Nanobody substitutions against a Bacteroidales Bro-N domain-containing protein

Target, a Bro-N domain-containing protein from Bacteroidales: MTGLYLKETAKLFDIVDLTICCSLYKICNGNQFEHMKGTDFVDFMNLKEVSRPVVVRHRENSRVCYLLYVVSKEIMNESLAKEWIQHMLEQCKISPGYYKSHYRDALNSGTGETNAQFVKAIEKAIEKAKSVK

Starting nanobody, numbered sequentially along the chain: EVQLVESGGGLVQPGGSLTLSCAASGSTSGIFYMAWYRQAPGKKRELVAEITKGGRTGYMDSVKGRFTISRDNAKNSVYLQMNSLRAEDTAVYYCAAFEYDEDGNLLLHWGQGTLVTVSS

Computed backbone of the complex, before any changes:
Amino acid sequence: MTGLYLKETAKLFDIVDLTICCSLYKICNGNQFEHMKGTDFVDFMNLKEVSRPVVVRHRENSRVCYLLYVVSKEIMNESLAKEWIQHMLEQCKISPGYYKSHYRDALNSGTGETNAQFVKAIEKAIEKAKSVK
Amino acid sequence: EVQLVESGGGLVQPGGSLTLSCAASGSTSGIFYMAWYRQAPGKKRELVAEITKGGRTGYMDSVKGRFTISRDNAKNSVYLQMNSLRAEDTAVYYCAAFEYDEDGNLLLHWGQGTLVTVSS
């Protein structure tokens, strides 16, 4: 009874826009996630069945949590965004407790240059996906 | 390499009609999804209409019932029929194509855009 989504829109990819998926695929494939085909990435981001399990790469859990947090802000329906995070965490094998504790870790100034580069890349990619040139 | 060329934009009066065309050329076999986006000055780009390779379609709420997207696979072309045009439909319209390449990578291609002005 709680899976109700806004099905009234006519969009075919109505959880996460394909422009966002394309931008994030370029950044995250092979970096935050083990390498996957674009079809699996799009299905993963839209809560569809994937042909291969998604695998978060070693030591990338906190960056994936930040990624999920930022993408969830692009989902206009708050109820859908919360449900999306829950399903994404399950697929990534990240506990809700870990997410709650660590989703902002990449923003901490003391976490190093790698996190700063990642945050800049994700923010730029989402802004680019929301603009045409 | 995929290239997209839009055409059919112009000036029309409110209540008028236009047909936009998007011709895809190059290595088009991997295209699985095409869409029309629009962007008015100072506003964020918005998805207007979409169509899959299999012909399934979708529309933003404000254009539903007025706009129709269609596809001609033989010509590698997508069309947007726009009826009952309103001033709020004034924007640059962009064709987008989403492709899985030979290696399975997800790619996005944009056209140059075509201007639609709806004004008395």
């Amino acid at each position: 009874m709680t899976g109700l989504y806004l099905k009234e829109t006519a969009k075919l990819f109505d959880i996460v826009d394909l422009t966002i998926c394309c931008s994030l695929y370029k950044i995250c494939n092979g970096n935050q996630f083990e390498h996957m085909k674009g079809t699996d990435f799009v299905d993963f981001m839209n809560l569809k069945e994937v042909s291969r399990p998604v695998v978060v790469r070693h030591r990338e859990n906190s960056r994936v949590c930040y990624l999920l947090y930022v993408v969830s802000k692009e989902i206009m329906n708050e109820s859908l965004a919360k449900e999306w995070i829950q399903h994404m965490l399950e697929q990534c094998k990240i506990s809700p407790g870990y997410y709650k504790s660590h989703y902002r870790d990449a923003l901490n100034s003391g976490t190093g240059e790698t996190n700063a580069q990642f945050v800049k890349a994700i923010e730029k990619a989402i802004e680019k996906a929301k603009s045409v040139k | 390499e995929v290239q997209l060329v839009e055409s059919g934009g112009g000036l029309v009066q409110p209540g008028g009609s236009l047909t936009l065309s998007c011709a895809a050329s190059g290595s088009t076999s991997g295209i699985f999804y095409m869409a029309w986006y629009r962007q008015a000055p100072g506003k964020k780009r918005e998805l207007v209409a979409e169509i899959t390779k299999g012909g399934r379609t979708g529309y933003m709420d404000s254009v539903k019932g007025r706009f129709t997207i269609s596809r001609d696979n033989a010509k590698n072309s997508v069309y947007l029929q726009m009826n009952s045009l309103r001033a709020e439909d004034t924007a640059v319209y962009y064709c987008a194509a989403f492709e899985y390449d030979e290696d399975g990578n997800l790619l996005l291609h944009w056209g140059q855009g075509t201007l639609v002005t709806v004004s008395s």

All structures and outcomes here are computed predictions, untested by experiment.

Mutant 1. Changing the binder's Tyr100 to Leu, in CDR3, brings computed binding down from the starting design. Either side chain rests on target Gly38 and Thr39. Nearby, binder Gly104 gains a backbone hydrogen bond to target Tyr25, but binder Leu106 loses target Cys21 and Val42, so looser packing may be the cost.

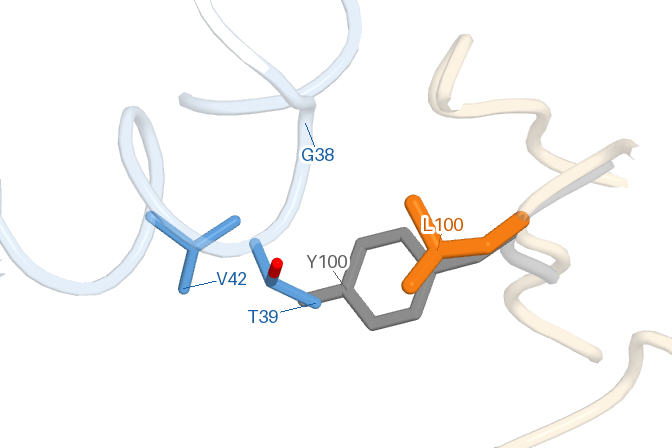
Tyr100 to Leu, with the old side chain gray, the new one orange, and target Gly38, Thr39 and Val42 blue. In every panel, a dashed line is a polar contact in that particular model; only those that persist from model to model count as bonds in the text.

Mutant 2. With Phe98 to Ser and Asn105 to Leu, both in CDR3, computed binding goes down sharply. Phe98 originally covers target Leu18, Thr19 and Cys22, while Asn105 only grazes target Tyr25. The mutant cannot be placed reliably. Losing the aromatic ring is a plausible cause, though the two effects cannot be separated.

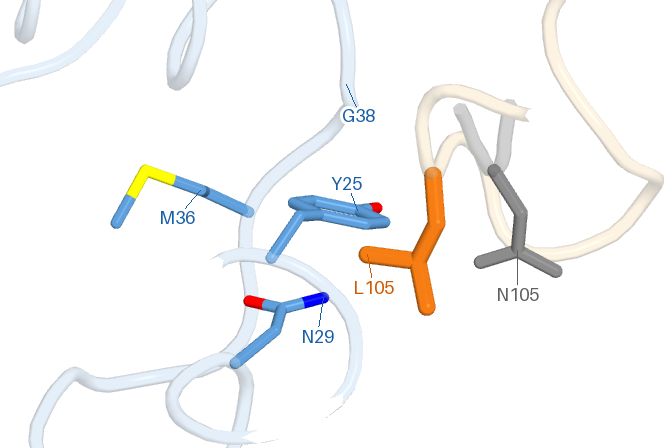
Asn105 to Leu, overlaid on the earlier pose beside target Tyr25, Asn29, Met36 and Gly38.

Mutant 3. Gly104 to Ala in CDR3 lowers computed binding. Alanine keeps the backbone hydrogen bond with target Gly38, adds one to target Tyr25 and touches target Lys37. Farther away, binder Glu50 loses its contact with target Lys11 and its bond to the target's Leu12 backbone, suggesting a shift that outweighs the local gains.

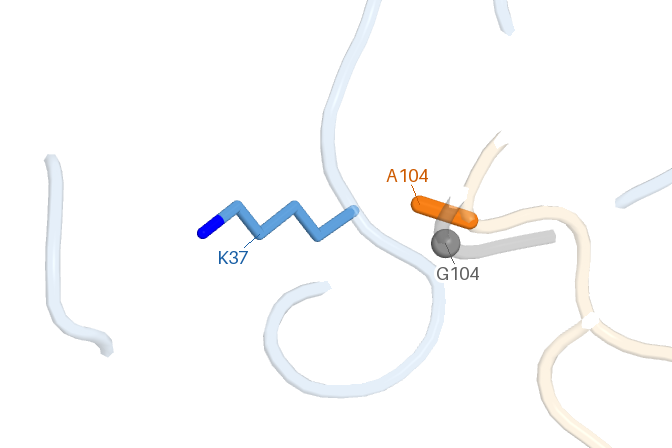
Gly104 to Ala beside target Lys37.

Mutant 4. Phe98 to Pro sends computed binding far down, leaving no dependable model of the complex. Proline restricts the CDR3 backbone and removes the ring that lies across target Leu18, Thr19 and Cys22. Either effect could be responsible.

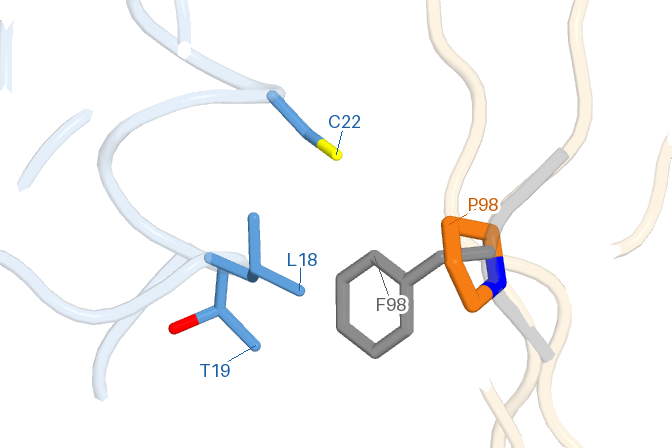
Phe98 to Pro, overlaid on the earlier pose with target Leu18, Thr19 and Cys22.

Mutant 5. After Phe32 to Trp in CDR1, computed binding goes down. The larger ring turns a glancing contact with target Leu18 into closer packing, and binder Tyr37 reaches target Asp17. However, binder Phe98 loses target Cys22, and binder Leu106 loses target Cys21 and Val42. The extra bulk may push CDR3 out of place.

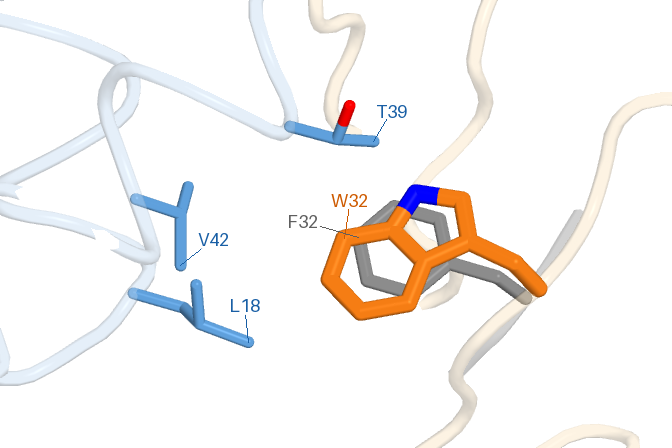
Phe32 to Trp near target Leu18, Thr39 and Val42.

Mutant 6. Leu106 to Lys in CDR3 takes computed binding steeply down. Leucine sits among target Cys21, Cys22, Tyr25 and Val42, a largely nonpolar patch formed by helices. The mutant's placement is uncertain, but burying a charge there would probably be costly.

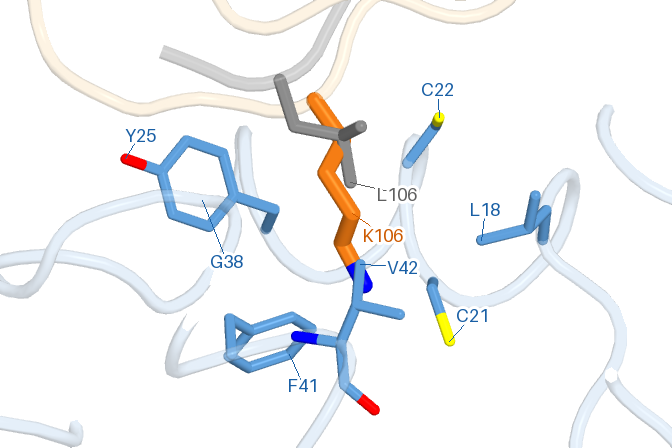
Leu106 to Lys, overlaid on the earlier pose among target residues including Cys21, Cys22, Tyr25, Phe41 and Val42.

Mutant 7. Tyr33 to Trp in CDR1 comes with Leu106 to Val, and computed binding goes far down. The original side chains meet target Leu18 and the patch around target Cys22, respectively, and no trustworthy arrangement emerges for their replacements. Tryptophan may crowd the interface, valine may be too short, or both.

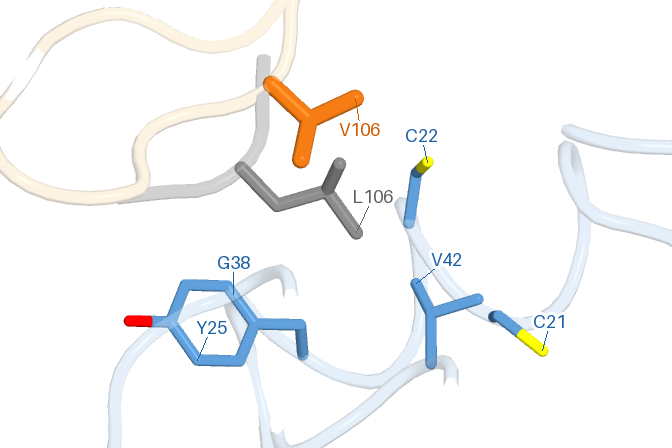
Leu106 to Val with target Cys21, Cys22, Tyr25, Gly38 and Val42.

Mutant 8. Pairing Tyr100 to Lys with Gly104 to His produces a large drop in computed binding. Both original residues meet target Gly38, through packing and a backbone hydrogen bond respectively. Without a reliable structure for the mutant, the contacts cannot say which substitution does the damage.

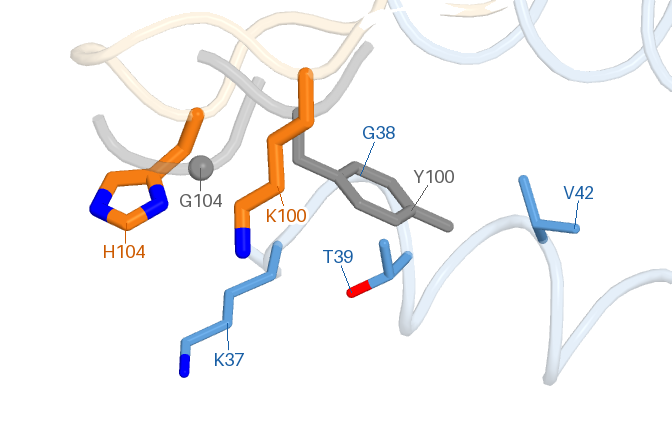
Tyr100 to Lys and Gly104 to His near target Lys37, Gly38, Thr39 and Val42.

Mutant 9. With Lys53 to Arg in CDR2 and Tyr100 to Gln, computed binding goes up sharply. Neither residue at position 53 makes a lasting target contact. Where tyrosine simply rests on target Gly38 and Thr39, glutamine hydrogen-bonds to both backbones and to the threonine side chain. That polar match is a plausible explanation, although neither substitution is tested alone. Binder Phe32, Tyr33 and Tyr37 also gain contacts with target Thr39, Asp14 and Asp17, respectively, while binder Glu50 leaves target Lys11 and Leu12, and binder Leu106 leaves target Cys21. Both substitutions carry forward in the best design so far.

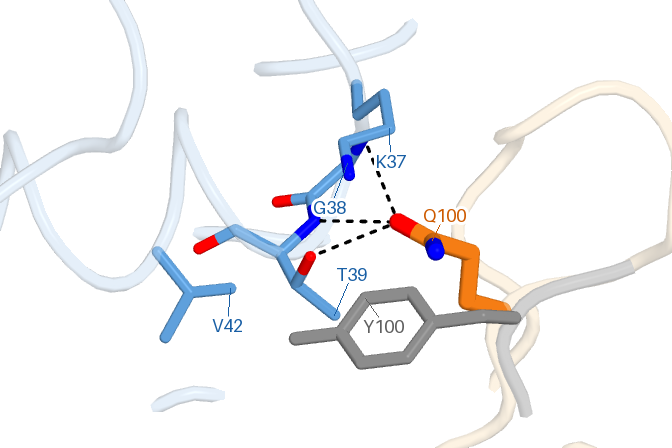
Tyr100 to Gln with target Lys37, Gly38, Thr39 and Val42.

Mutant 10. Glu50 to Ile in CDR2 brings computed binding down from this new baseline. Glutamate now lies against target Phe13 and hydrogen-bonds to its backbone, whereas isoleucine keeps only the packing. Binder Tyr33 also switches its hydrogen bond from target Asp14 to Lys48. The lost bonds may matter more than removing a negative charge near target Asp14.

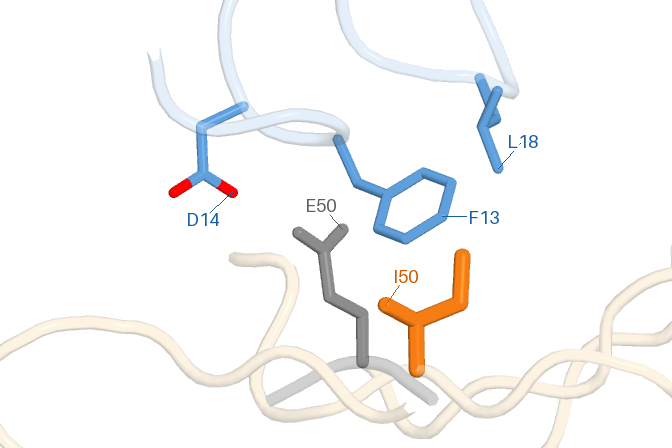
Glu50 to Ile beside target Phe13, Asp14 and Leu18.

Mutant 11. After Tyr33 to Arg, computed binding goes up. Arginine preserves the packing against target Phe13 and Leu18 and replaces a hydrogen bond to target Asp14 with a salt bridge, though it also approaches the target's positive Lys48. In the framework, binder Asp61 gains a salt bridge with target Lys11, and binder Lys44 nears the like charge of target Lys130. Either the new charge pairs or the removal of the tyrosine ring could help. This becomes the best design so far.

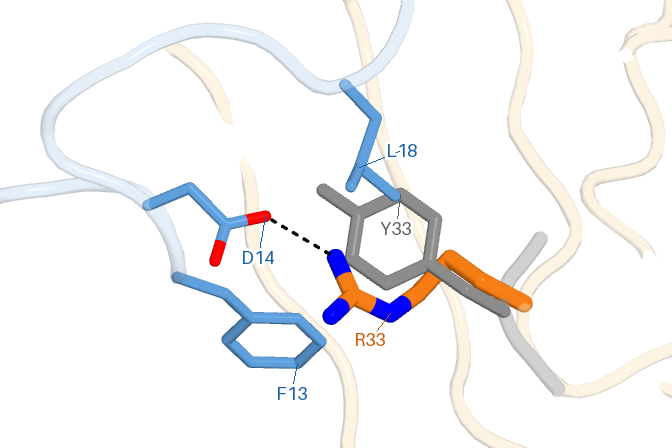
Tyr33 to Arg with target Phe13, Asp14 and Leu18.

Mutant 12. Leu108 to Gly in CDR3 moves computed binding down. Packing against target Thr19 and Cys22 dwindles to a faint touch on Cys22, and binder Asp61 loses its salt bridge with target Lys11. New contacts from binder Phe32 and Leu106 do not compensate. Having no side chain here may leave the loop too flexible.

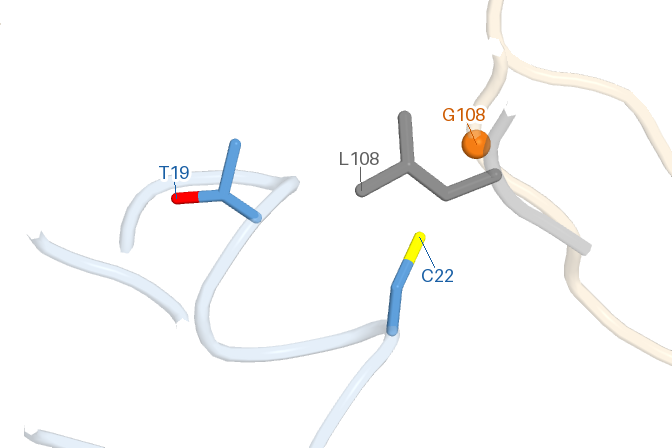
Leu108 to Gly beside target Thr19 and Cys22.

Mutant 13. Tyr59 to Phe in CDR2 leaves computed binding about level, and is not kept. Both rings only brush target Lys11 and Leu12, so the hydroxyl appears to contribute little.

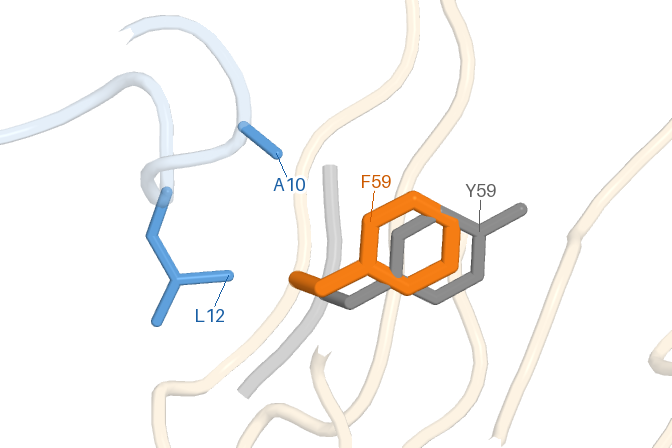
Tyr59 to Phe near target Ala10 and Leu12.

Mutant 14. With Gly104 to Arg and Leu108 to Val, computed binding holds roughly steady. Arginine retains the backbone hydrogen bond to target Tyr25, loses the one to target Gly38 and leans on target His35. Valine only skims target Thr19 and Cys22, and binder Gln100 loses its bond to the target's Thr39 side chain. These weakened contacts may be dispensable, or gains may offset them. Neither substitution is kept.

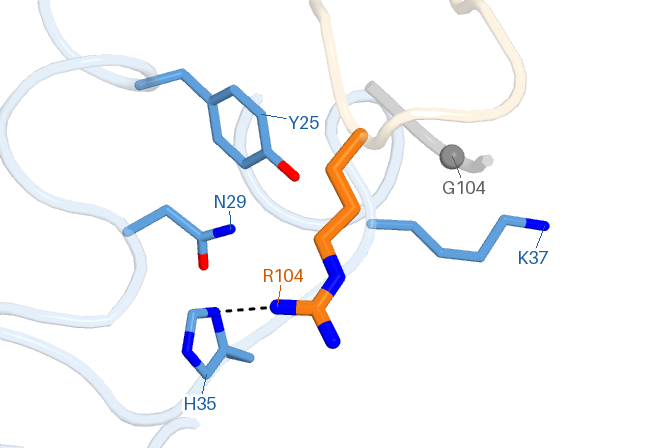
Gly104 to Arg with target Tyr25, Asn29, His35 and Lys37.

Mutant 15. Arg33 to Lys together with Gly104 to Gln makes little difference to computed binding. Lysine keeps the salt bridge to target Asp14 and the contact with target Leu18, but leaves target Phe13. Glutamine preserves both of glycine's backbone bonds and reaches target Lys37. Binder Glu50 loses its bond to target Phe13 and binder Thr52 its packing there, while binder Leu47 moves onto that residue from target Leu12. The exchanges seem to balance, and the best design so far stands.

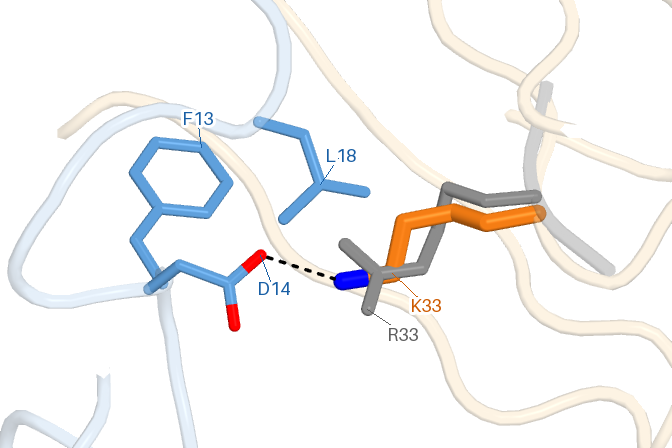
Arg33 to Lys beside target Phe13, Asp14 and Leu18.

Mutant 16. After Arg33 to Thr, computed binding is essentially unchanged. Threonine packs only against target Leu18, and the same rearrangement occurs around target Phe13. The salt bridge to target Asp14 thus looks unnecessary, perhaps because repulsion from target Lys48 disappears with it. Arg33 stays.

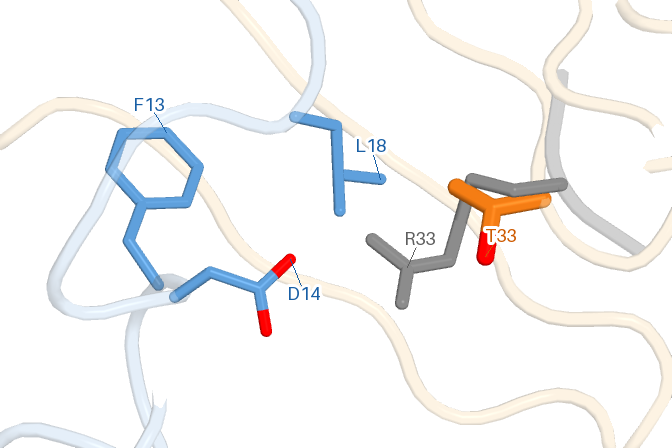
Arg33 to Thr near target Phe13, Asp14 and Leu18.

Mutant 17. Arg33 to Ala leaves computed binding about the same, and is not adopted. Alanine scarcely reaches target Leu18, and the contacts around target Phe13 rearrange as before. Since so small a residue matches arginine, the gain in mutant 11 may owe more to removing tyrosine than to adding a salt bridge.

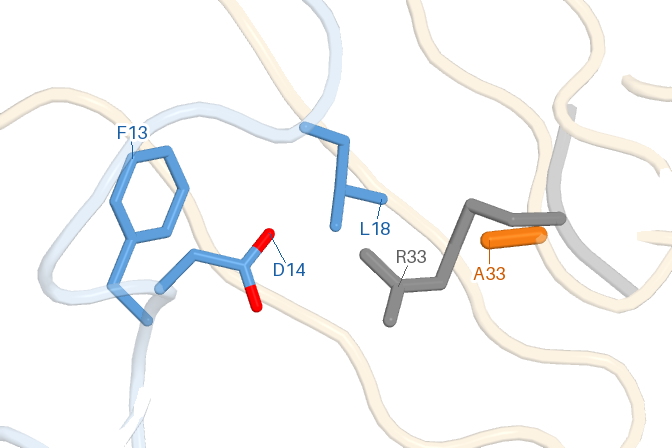
Arg33 to Ala with target Phe13, Asp14 and Leu18.

The best design overall is mutant 11, carrying Tyr33 to Arg, Lys53 to Arg and Tyr100 to Gln. Its computed binding is far above the starting design's, and its interface is predicted with confidence.

Final sequence: EVQLVESGGGLVQPGGSLTLSCAASGSTSGIFRMAWYRQAPGKKRELVAEITRGGRTGYMDSVKGRFTISRDNAKNSVYLQMNSLRAEDTAVYYCAAFEQDEDGNLLLHWGQGTLVTVSS

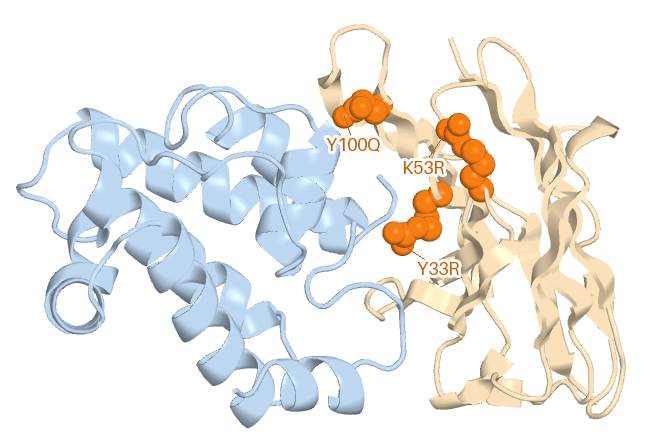
The whole final complex, with the target pale blue, the binder pale orange and side chains that differ from the start as orange spheres.

The predictions favor a nonpolar CDR3 core, with binder Phe98 and Leu106 covering target Leu18, Thr19, Cys22, Tyr25 and Val42, and leucine or possibly valine at binder position 108. Around it they favor polar partners for the target's backbone: binder Gln100, tested only alongside Arg53, at target Gly38 and Thr39, and binder Glu50 over isoleucine at target Phe13. Binder position 33 accepts arginine, threonine or alanine, with tyrosine less favored. The binder's framework residues Tyr37, Arg45, Tyr94 and Trp110 extend the interface over target Thr19 and Val132, though their importance is untested.

The predictions argue against proline at binder position 98, lysine at 106, glycine at 108, leucine at 100 and tryptophan at 32. Binder position 104 calls for care, since alanine lowers computed binding in the starting design, while arginine and glutamine are tolerated in later paired substitutions.